# Minibinder mutations against a Psychrilyobacter DUF2141 protein

Target, a DUF2141 domain-containing protein from Psychrilyobacter (possibly just one domain of it): MKYFLFFLFFINIKSYPFQIEVVNITDKKASVYIVVFDHKDGFPFKGEKGIFKWKGTPAEAEKGVSTGLPDGNYAVAVFQDTDGNGELTKWFFGKPREPYGLLGAVEKPKKKPDFSENSKKISRDSVLQIRLWEP

Starting binder, an 85-residue helical miniprotein: EYLSEEEYEKKFNEYKKFIERFDEELGEEFAEDIKELFDIFSKKEYEKLEEFVEKAEKVENIEEFKELFDEYADVLWELIEEAEQ

The site consisted almost entirely of target loops. One stretch, Lys90 to Arg97, presented the aromatic trio Trp91, Phe92 and Phe93, followed by Lys95 and Arg97. Another, Lys108 to Pro113, was rich in lysine, and Tyr100 and Pro135 lay nearby. Below, residues numbered 90 or higher belong to the target and all others to the binder.

At the start, binder helix 2 lay against Trp91 and Phe92, with Asp33 and Glu36 forming salt bridges to Arg97. Helix 4 touched the aromatic trio and reached the lysine-rich loop, where its Trp77 rested among lysines and prolines.

All structures and outcomes here came from model predictions, and experiments might show something different. Each step applied mutations to the baseline, the best design up to that point, and was compared with it.

## Helices 2 and 4 beside the basic residues

Step 1 combined E36K and E81D, and predicted affinity was lower. Glu36 had paired with target Arg97, whereas Lys36 put a positive charge beside it, a likely source of repulsion. The shorter Asp81 kept the salt bridges to Lys95 and Lys108 but no longer packed against those residues. Either change could have contributed, and neither was kept.

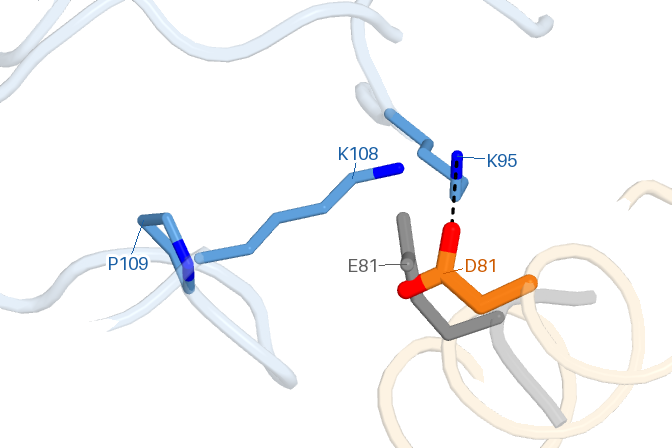
E81D near target Lys95, Lys108 and Pro109, with the old side chain in gray, the new one in orange and target residues in blue. Here and below, any dashes link polar atoms that lie close in one sampled model; the discussion ignores those that don't recur across predictions.

Step 2, V59A with E81H, gave a better predicted binder and became the baseline. His81 gave up the glutamate's salt bridges, instead lying against target Lys108 and Lys110 and hydrogen bonding to the Pro109 backbone. Binder Glu84 took over the pairing with Lys95 and Lys108, so the charge complement survived, although Asp33 lost its hydrogen bond to the Phe92 backbone. Loop position 59 had no lasting target contact, and its share of the gain was not tested separately.

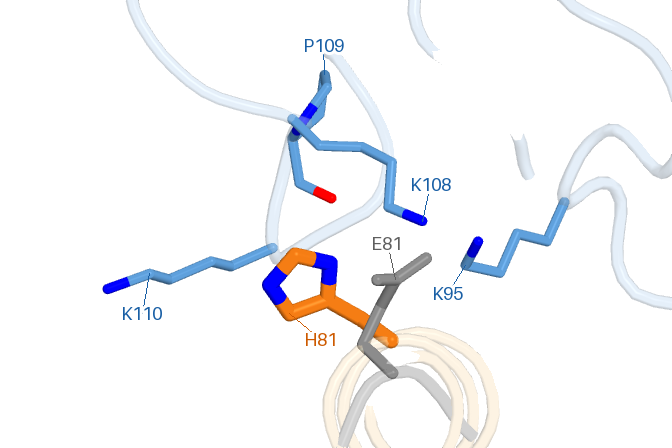
E81H with target Lys95, Lys108, Pro109 and Lys110.

With D33M and E78D in step 3, computed binding went down sharply. The variant could not be placed reliably on the target, so its contacts were unknown. Asp33 had touched Phe92 and paired with Arg97, while Glu78 had only grazed Lys110. Removing the charge at 33 seemed the likelier cause.

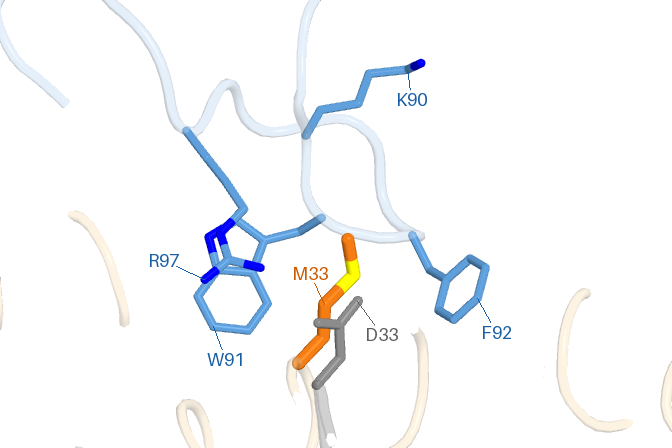
D33M with target Lys90, Trp91, Phe92 and Arg97.

## Around the aromatic loop

Step 4 introduced F65R and I80V. Predicted affinity was higher, and both were carried forward. Val80 touched target Trp91, Phe93 and Lys95 just as isoleucine had, and position 65 stayed clear of the target. Elsewhere, Asp33 regained its contact with Trp91 and its hydrogen bond to the Phe92 backbone, and Leu76 reached Phe92, while Ile34 and Ile40 lost contact. The aromatic loop may have seated better, though neither mutation could be credited alone.

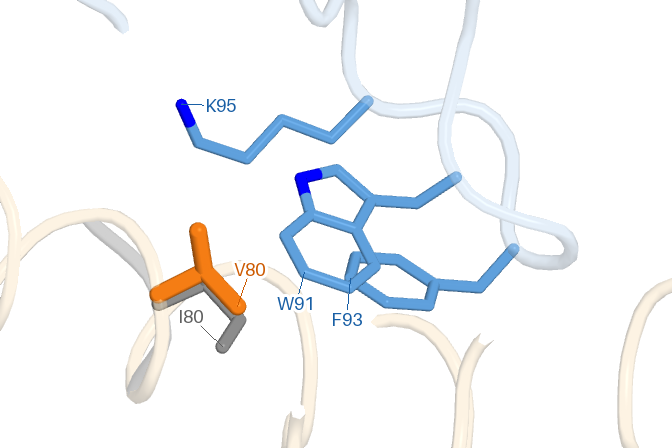
I80V with target Trp91, Phe93 and Lys95.

D33E, L37V and E84D, in step 5, made a much poorer predicted binder. Glu33 kept the hydrogen bond to the Phe92 backbone but missed Arg97, and Val37 still touched Trp91. Asp84 reached Lys95 but not Lys108 or Pro135, as might be expected of a shorter side chain. All the charges were conserved, which suggested that their placement mattered too.

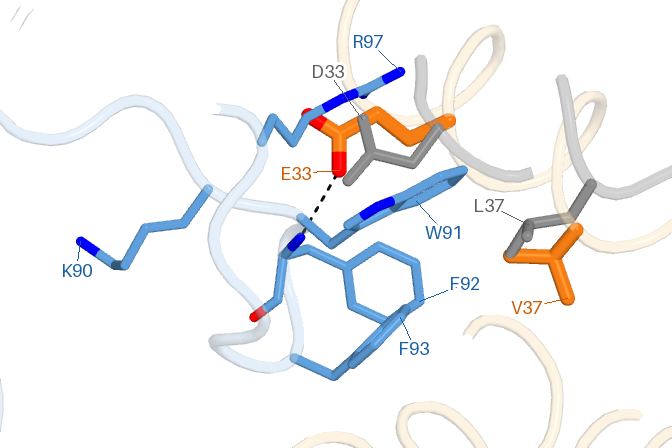
D33E and L37V with target Lys90, Trp91, Phe92, Phe93 and Arg97.

Step 6 tried D74Y, L76N and E78H, which together were predicted to be very harmful. No dependable binding arrangement emerged. Leu76 had covered target Phe92 and Phe93, a surface poorly suited to polar asparagine. Asp74 had brushed Lys110 to Lys112, and Glu78 had made a backbone hydrogen bond with Lys110. Removing these acids beside a positive loop may have added to the loss.

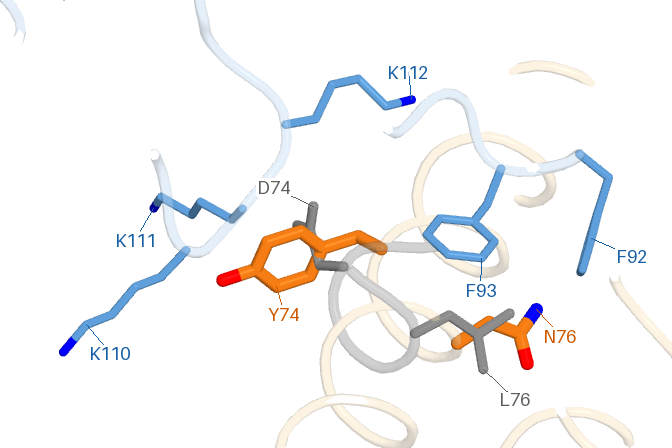
L76N and D74Y, laid onto the baseline's pose, with target Phe92, Phe93, Lys110, Lys111 and Lys112.

In step 7, F30A, D33N and F69S left predicted affinity far lower. Ala30 still touched target Phe92, though with a much smaller side chain, and Ser69 lost the contacts that phenylalanine had made with Phe92 and Phe93. Asn33 preserved the hydrogen bond to the Phe92 backbone but, being neutral, could not form the Arg97 salt bridge. Nonpolar cover and charge pairing were thus reduced together.

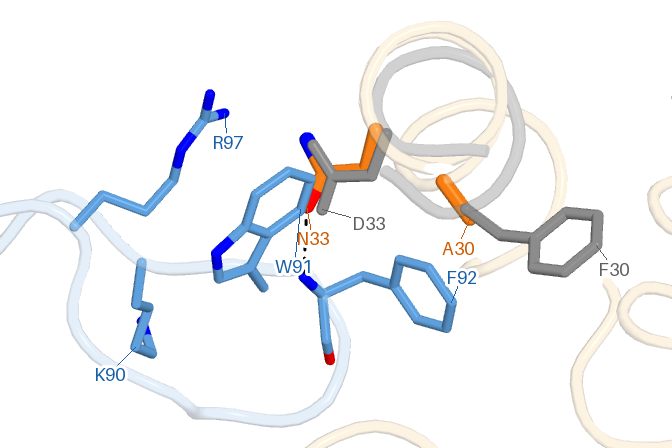
D33N and F30A with target Lys90, Trp91, Phe92 and Arg97.

Computed binding also went down steeply in step 8, with L26E, E36F and H81D. Leu26 had rested on target Phe92, and the charged Glu26 did not. Phe36 kept contact with Trp91 but offered Arg97 no countercharge. Asp81 touched Lys95 and paired with Lys108 in place of histidine's contacts, while Glu84 lost its own bridge to Lys108, perhaps because the acids competed.

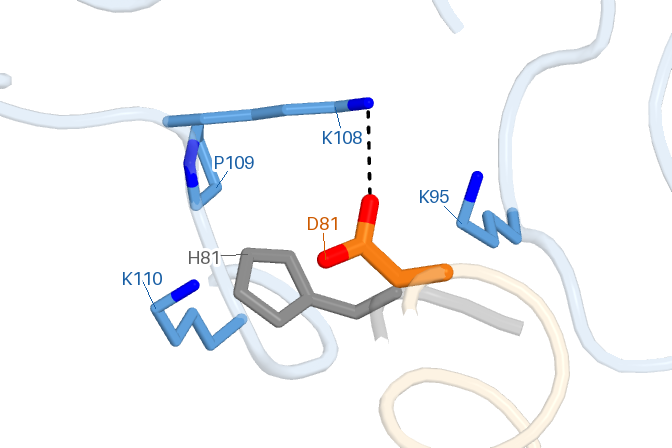
H81D with target Lys95, Lys108, Pro109 and Lys110.

## The acidic positions and their nonpolar neighbours

Step 9 paired D33E with E84Q and yielded a poorer predicted binder. Glu33 again held Trp91 and Phe92 without pairing with Arg97. Neutral Gln84 only skimmed Lys95 and Pro135, where glutamate had formed salt bridges to Lys95 and Lys108. Binder Val80 also slipped off Trp91. Weaker charge pairing on both helices was a plausible explanation.

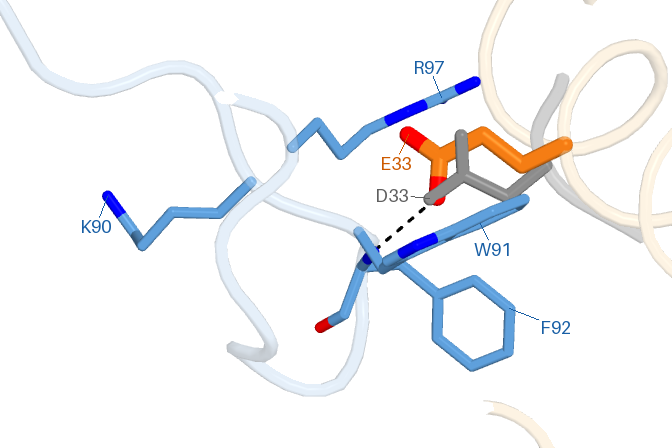
D33E with target Lys90, Trp91, Phe92 and Arg97.

For E36I and L37M in step 10, predicted affinity was much lower. Both new side chains still lay against target Trp91, but Ile36 could not pair with Arg97. Farther away, the Glu78 backbone bond to Lys110 and the Glu84 bridge to Lys108 disappeared. Extra nonpolar character beside Trp91 apparently did not make up for the missing acid.

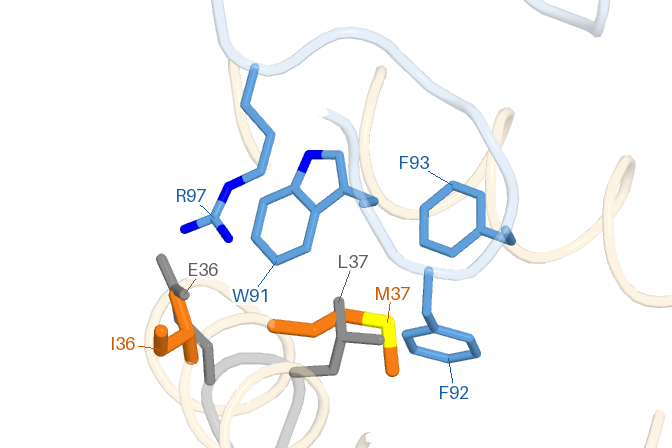
L37M and E36I with target Trp91, Phe92, Phe93 and Arg97.

The step 11 mutations, F30D and L76I, were predicted to be strongly harmful. Asp30 hardly reached target Phe92 and put a charge where an aromatic ring had been. Ile76, branched closer to the backbone than leucine, kept Phe93 but lost Phe92. Although binder Ile34 gained contact with Phe92, that ring was probably less well covered overall.

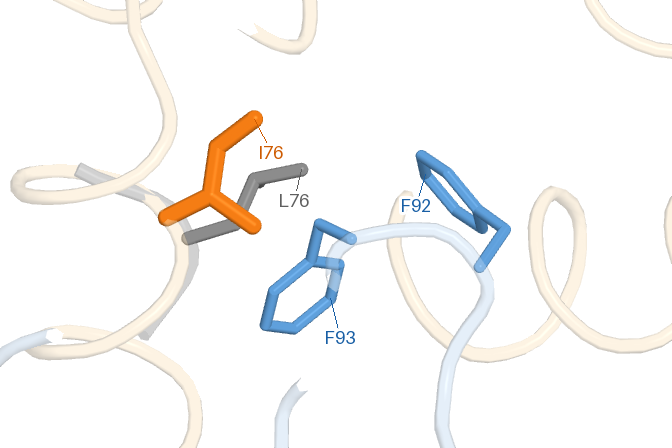
L76I with target Phe92 and Phe93.

Step 12 brought E36D, D70I and L76A, and computed binding went far down. The modelled complex was too uncertain for contacts to be read. Shortening Glu36 may have put Arg97 out of reach, and alanine at 76 offered Phe92 and Phe93 little surface. Asp70 had been only marginally in touch with Lys112.

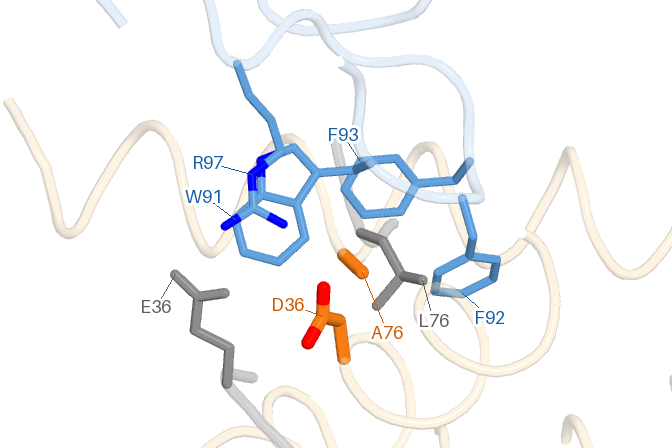
E36D and L76A, laid onto the baseline's pose, with target Trp91, Phe92, Phe93 and Arg97.

Step 13 used L76A with E84Q, and predicted affinity was lower. Ala76 touched Phe93 but not Phe92. Gln84 hydrogen bonded to Lys95 and the Pro135 backbone in place of the salt bridges. The binder still docked, suggesting that L76A was not the sole cause of the uncertain complex in step 12.

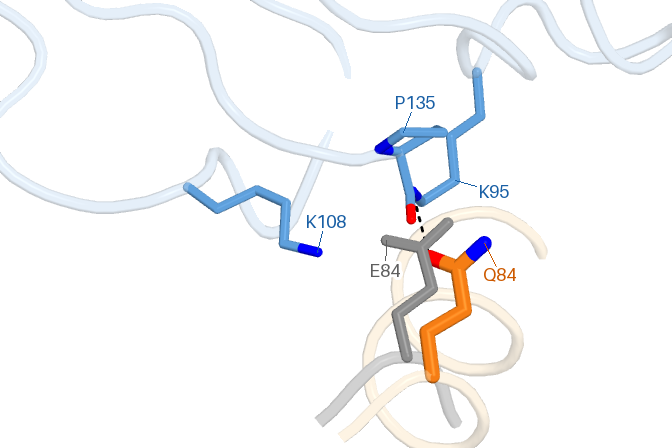
E84Q with target Lys95, Lys108 and Pro135.

E36Y and H81E, in step 14, produced a far poorer predicted binder. Tyr36 lay against Trp91 and Arg97 but lacked the salt bridge. Glu81 recovered its original pairing with Lys95 and Lys108, while Glu84 lost Lys108 and Pro135. As in step 8, an acid at 81 seemed to displace Glu84 from Lys108 instead of adding to its hold.

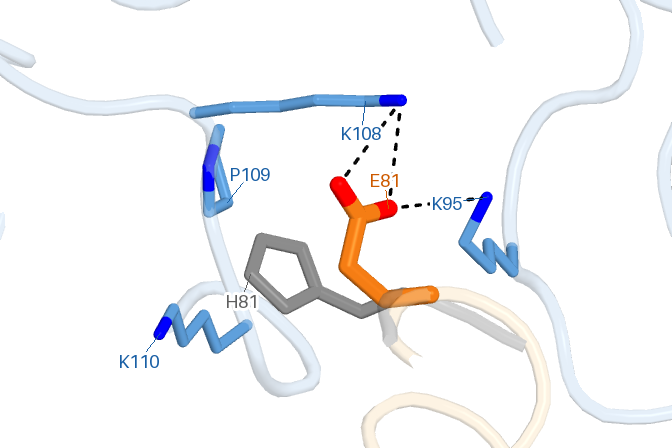
H81E with target Lys95, Lys108, Pro109 and Lys110.

## The interface rim and the supporting helices

Step 15 combined E29K, Y46W and D70E. Computed binding went up, making this the baseline. Lys29 kept the contact with target Phe92 and added a hydrogen bond to the Lys90 backbone, where its amine could serve as a donor. Neither Trp46 nor Glu70 held a stable target contact, but binder Ile34 now met Phe92 and Ala73 met Phe93. The new bond and fuller packing could explain the gain, although no mutation was isolated.

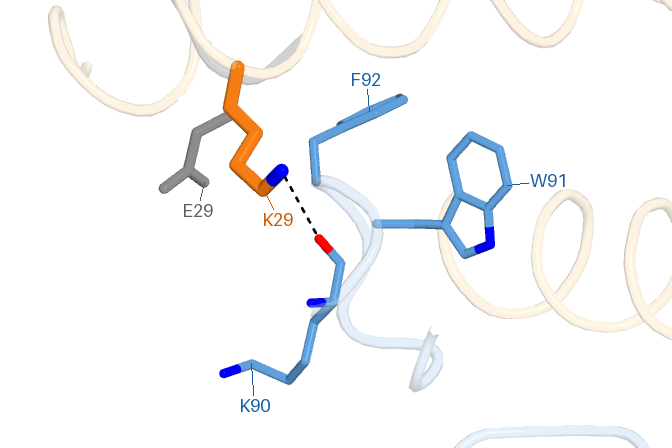
E29K with target Lys90, Trp91 and Phe92.

Y8Q, F12L and D33E were predicted to be harmful together in step 16. Positions 8 and 12, on helix 1, lay away from the target, so any effect of theirs was presumably indirect. Glu33 lost the Arg97 salt bridge. Leu26 and Lys29 also came off Phe92, and Val80 off Trp91.

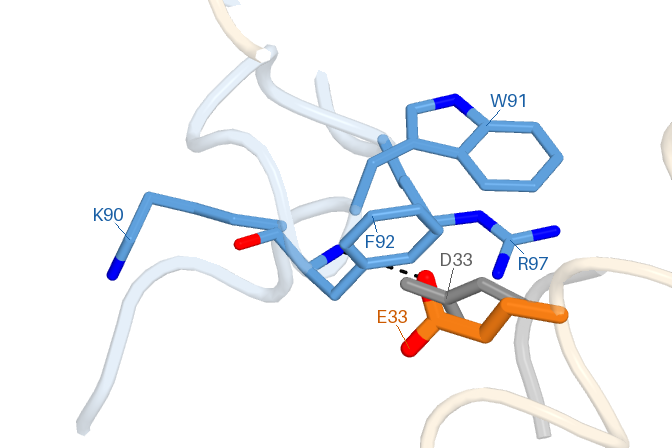
D33E with target Lys90, Trp91, Phe92 and Arg97.

In step 17, D33E with F41L left predicted affinity much lower. This time Glu33 retained all of aspartate's contacts, including the bridge to Arg97, and loop position 41 made none before or after. Leu26 lost Phe92 and Val80 lost Trp91, but these changes hardly accounted for so large a drop. Phe41 may have supported the binder's own fold.

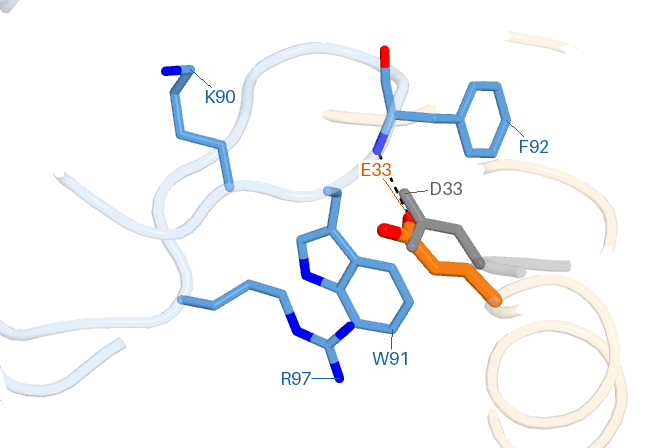
D33E with target Lys90, Trp91, Phe92 and Arg97.

Step 18, with I34A, F52Y and E84Q, gave a poorer predicted binder. Ala34 fell short of target Phe92, and binder Phe69 lost that ring too, although Ile19 gained contact with it. Tyr52 stayed outside the interface. Gln84 kept only a hydrogen bond to Lys95, so thinner packing and lost charge pairing could both have contributed.

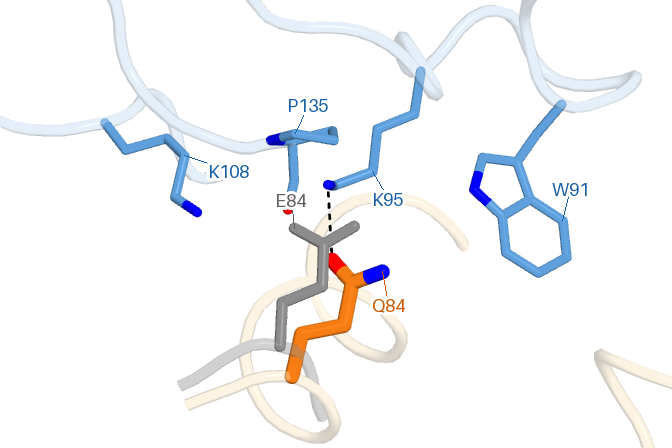
E84Q with target Trp91, Lys95, Lys108 and Pro135.

With R21Q and D33E in step 19, computed binding went down. Position 21 did not engage the target, and Glu33 matched aspartate's contacts, Arg97 included, so the contacts left the result unexplained. Every D33E variant fared worse whether or not the salt bridge survived. That hinted at a preference for the shorter acid, though D33E was never tried alone.

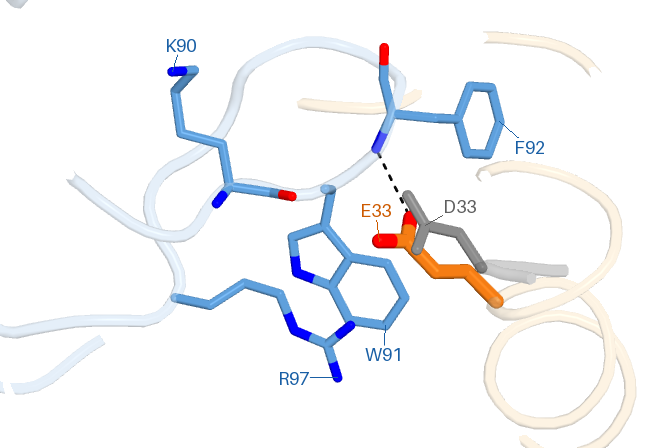
D33E with target Lys90, Trp91, Phe92 and Arg97.

## The whole interface

The best design came from step 15 and carried E29K, Y46W, V59A, F65R, D70E, I80V and E81H. It was a far better predicted binder than the starting design, with a confidently modelled interface.

Final sequence: EYLSEEEYEKKFNEYKKFIERFDEELGEKFAEDIKELFDIFSKKEWEKLEEFVEKAEKAENIEERKELFEEYADVLWELVHEAEQ

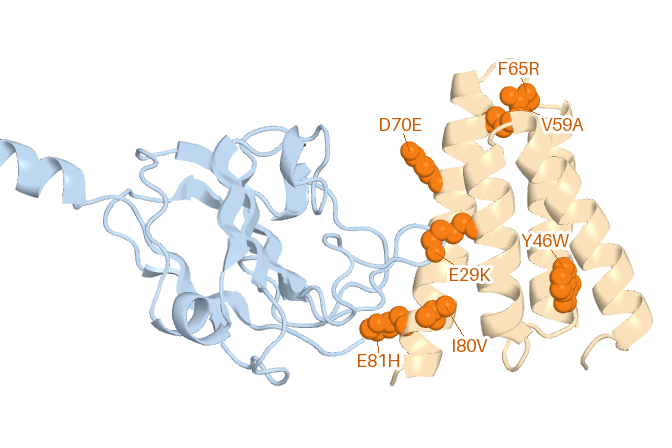
The final complex, with the target in pale blue, the binder in pale orange and side chains that differ from the start as orange spheres.

## What the predictions favored

The predictions favored nonpolar cover for the target's aromatic loop. Binder Leu26, Phe30, Ile34, Phe69 and Leu76 surrounded Phe92, Leu37 and Val80 met Trp91, and Ala73, Leu76 and Val80 met Phe93. Trp77 spanned both loops and hydrogen bonded to the Pro109 backbone; it was never mutated, so its importance was inferred from contacts alone.

Around that core, they favored acids of the right length: Asp33 and Glu36 for target Arg97, and Glu84 for Lys95 and Lys108. Contacts with the target's backbone came from Lys29, Asp33, Asp74 and Glu78. Position 81 did best as histidine, lying against Lys108 and Lys110 and leaving the charge pairing to Glu84.

Changes to avoid, judging from combined mutations, were small or polar residues around Phe92, any of the tested replacements at 33, 36, 76 or 84, and an acid at 81. Keeping the charge or the visible contacts did not guarantee that predicted affinity would hold.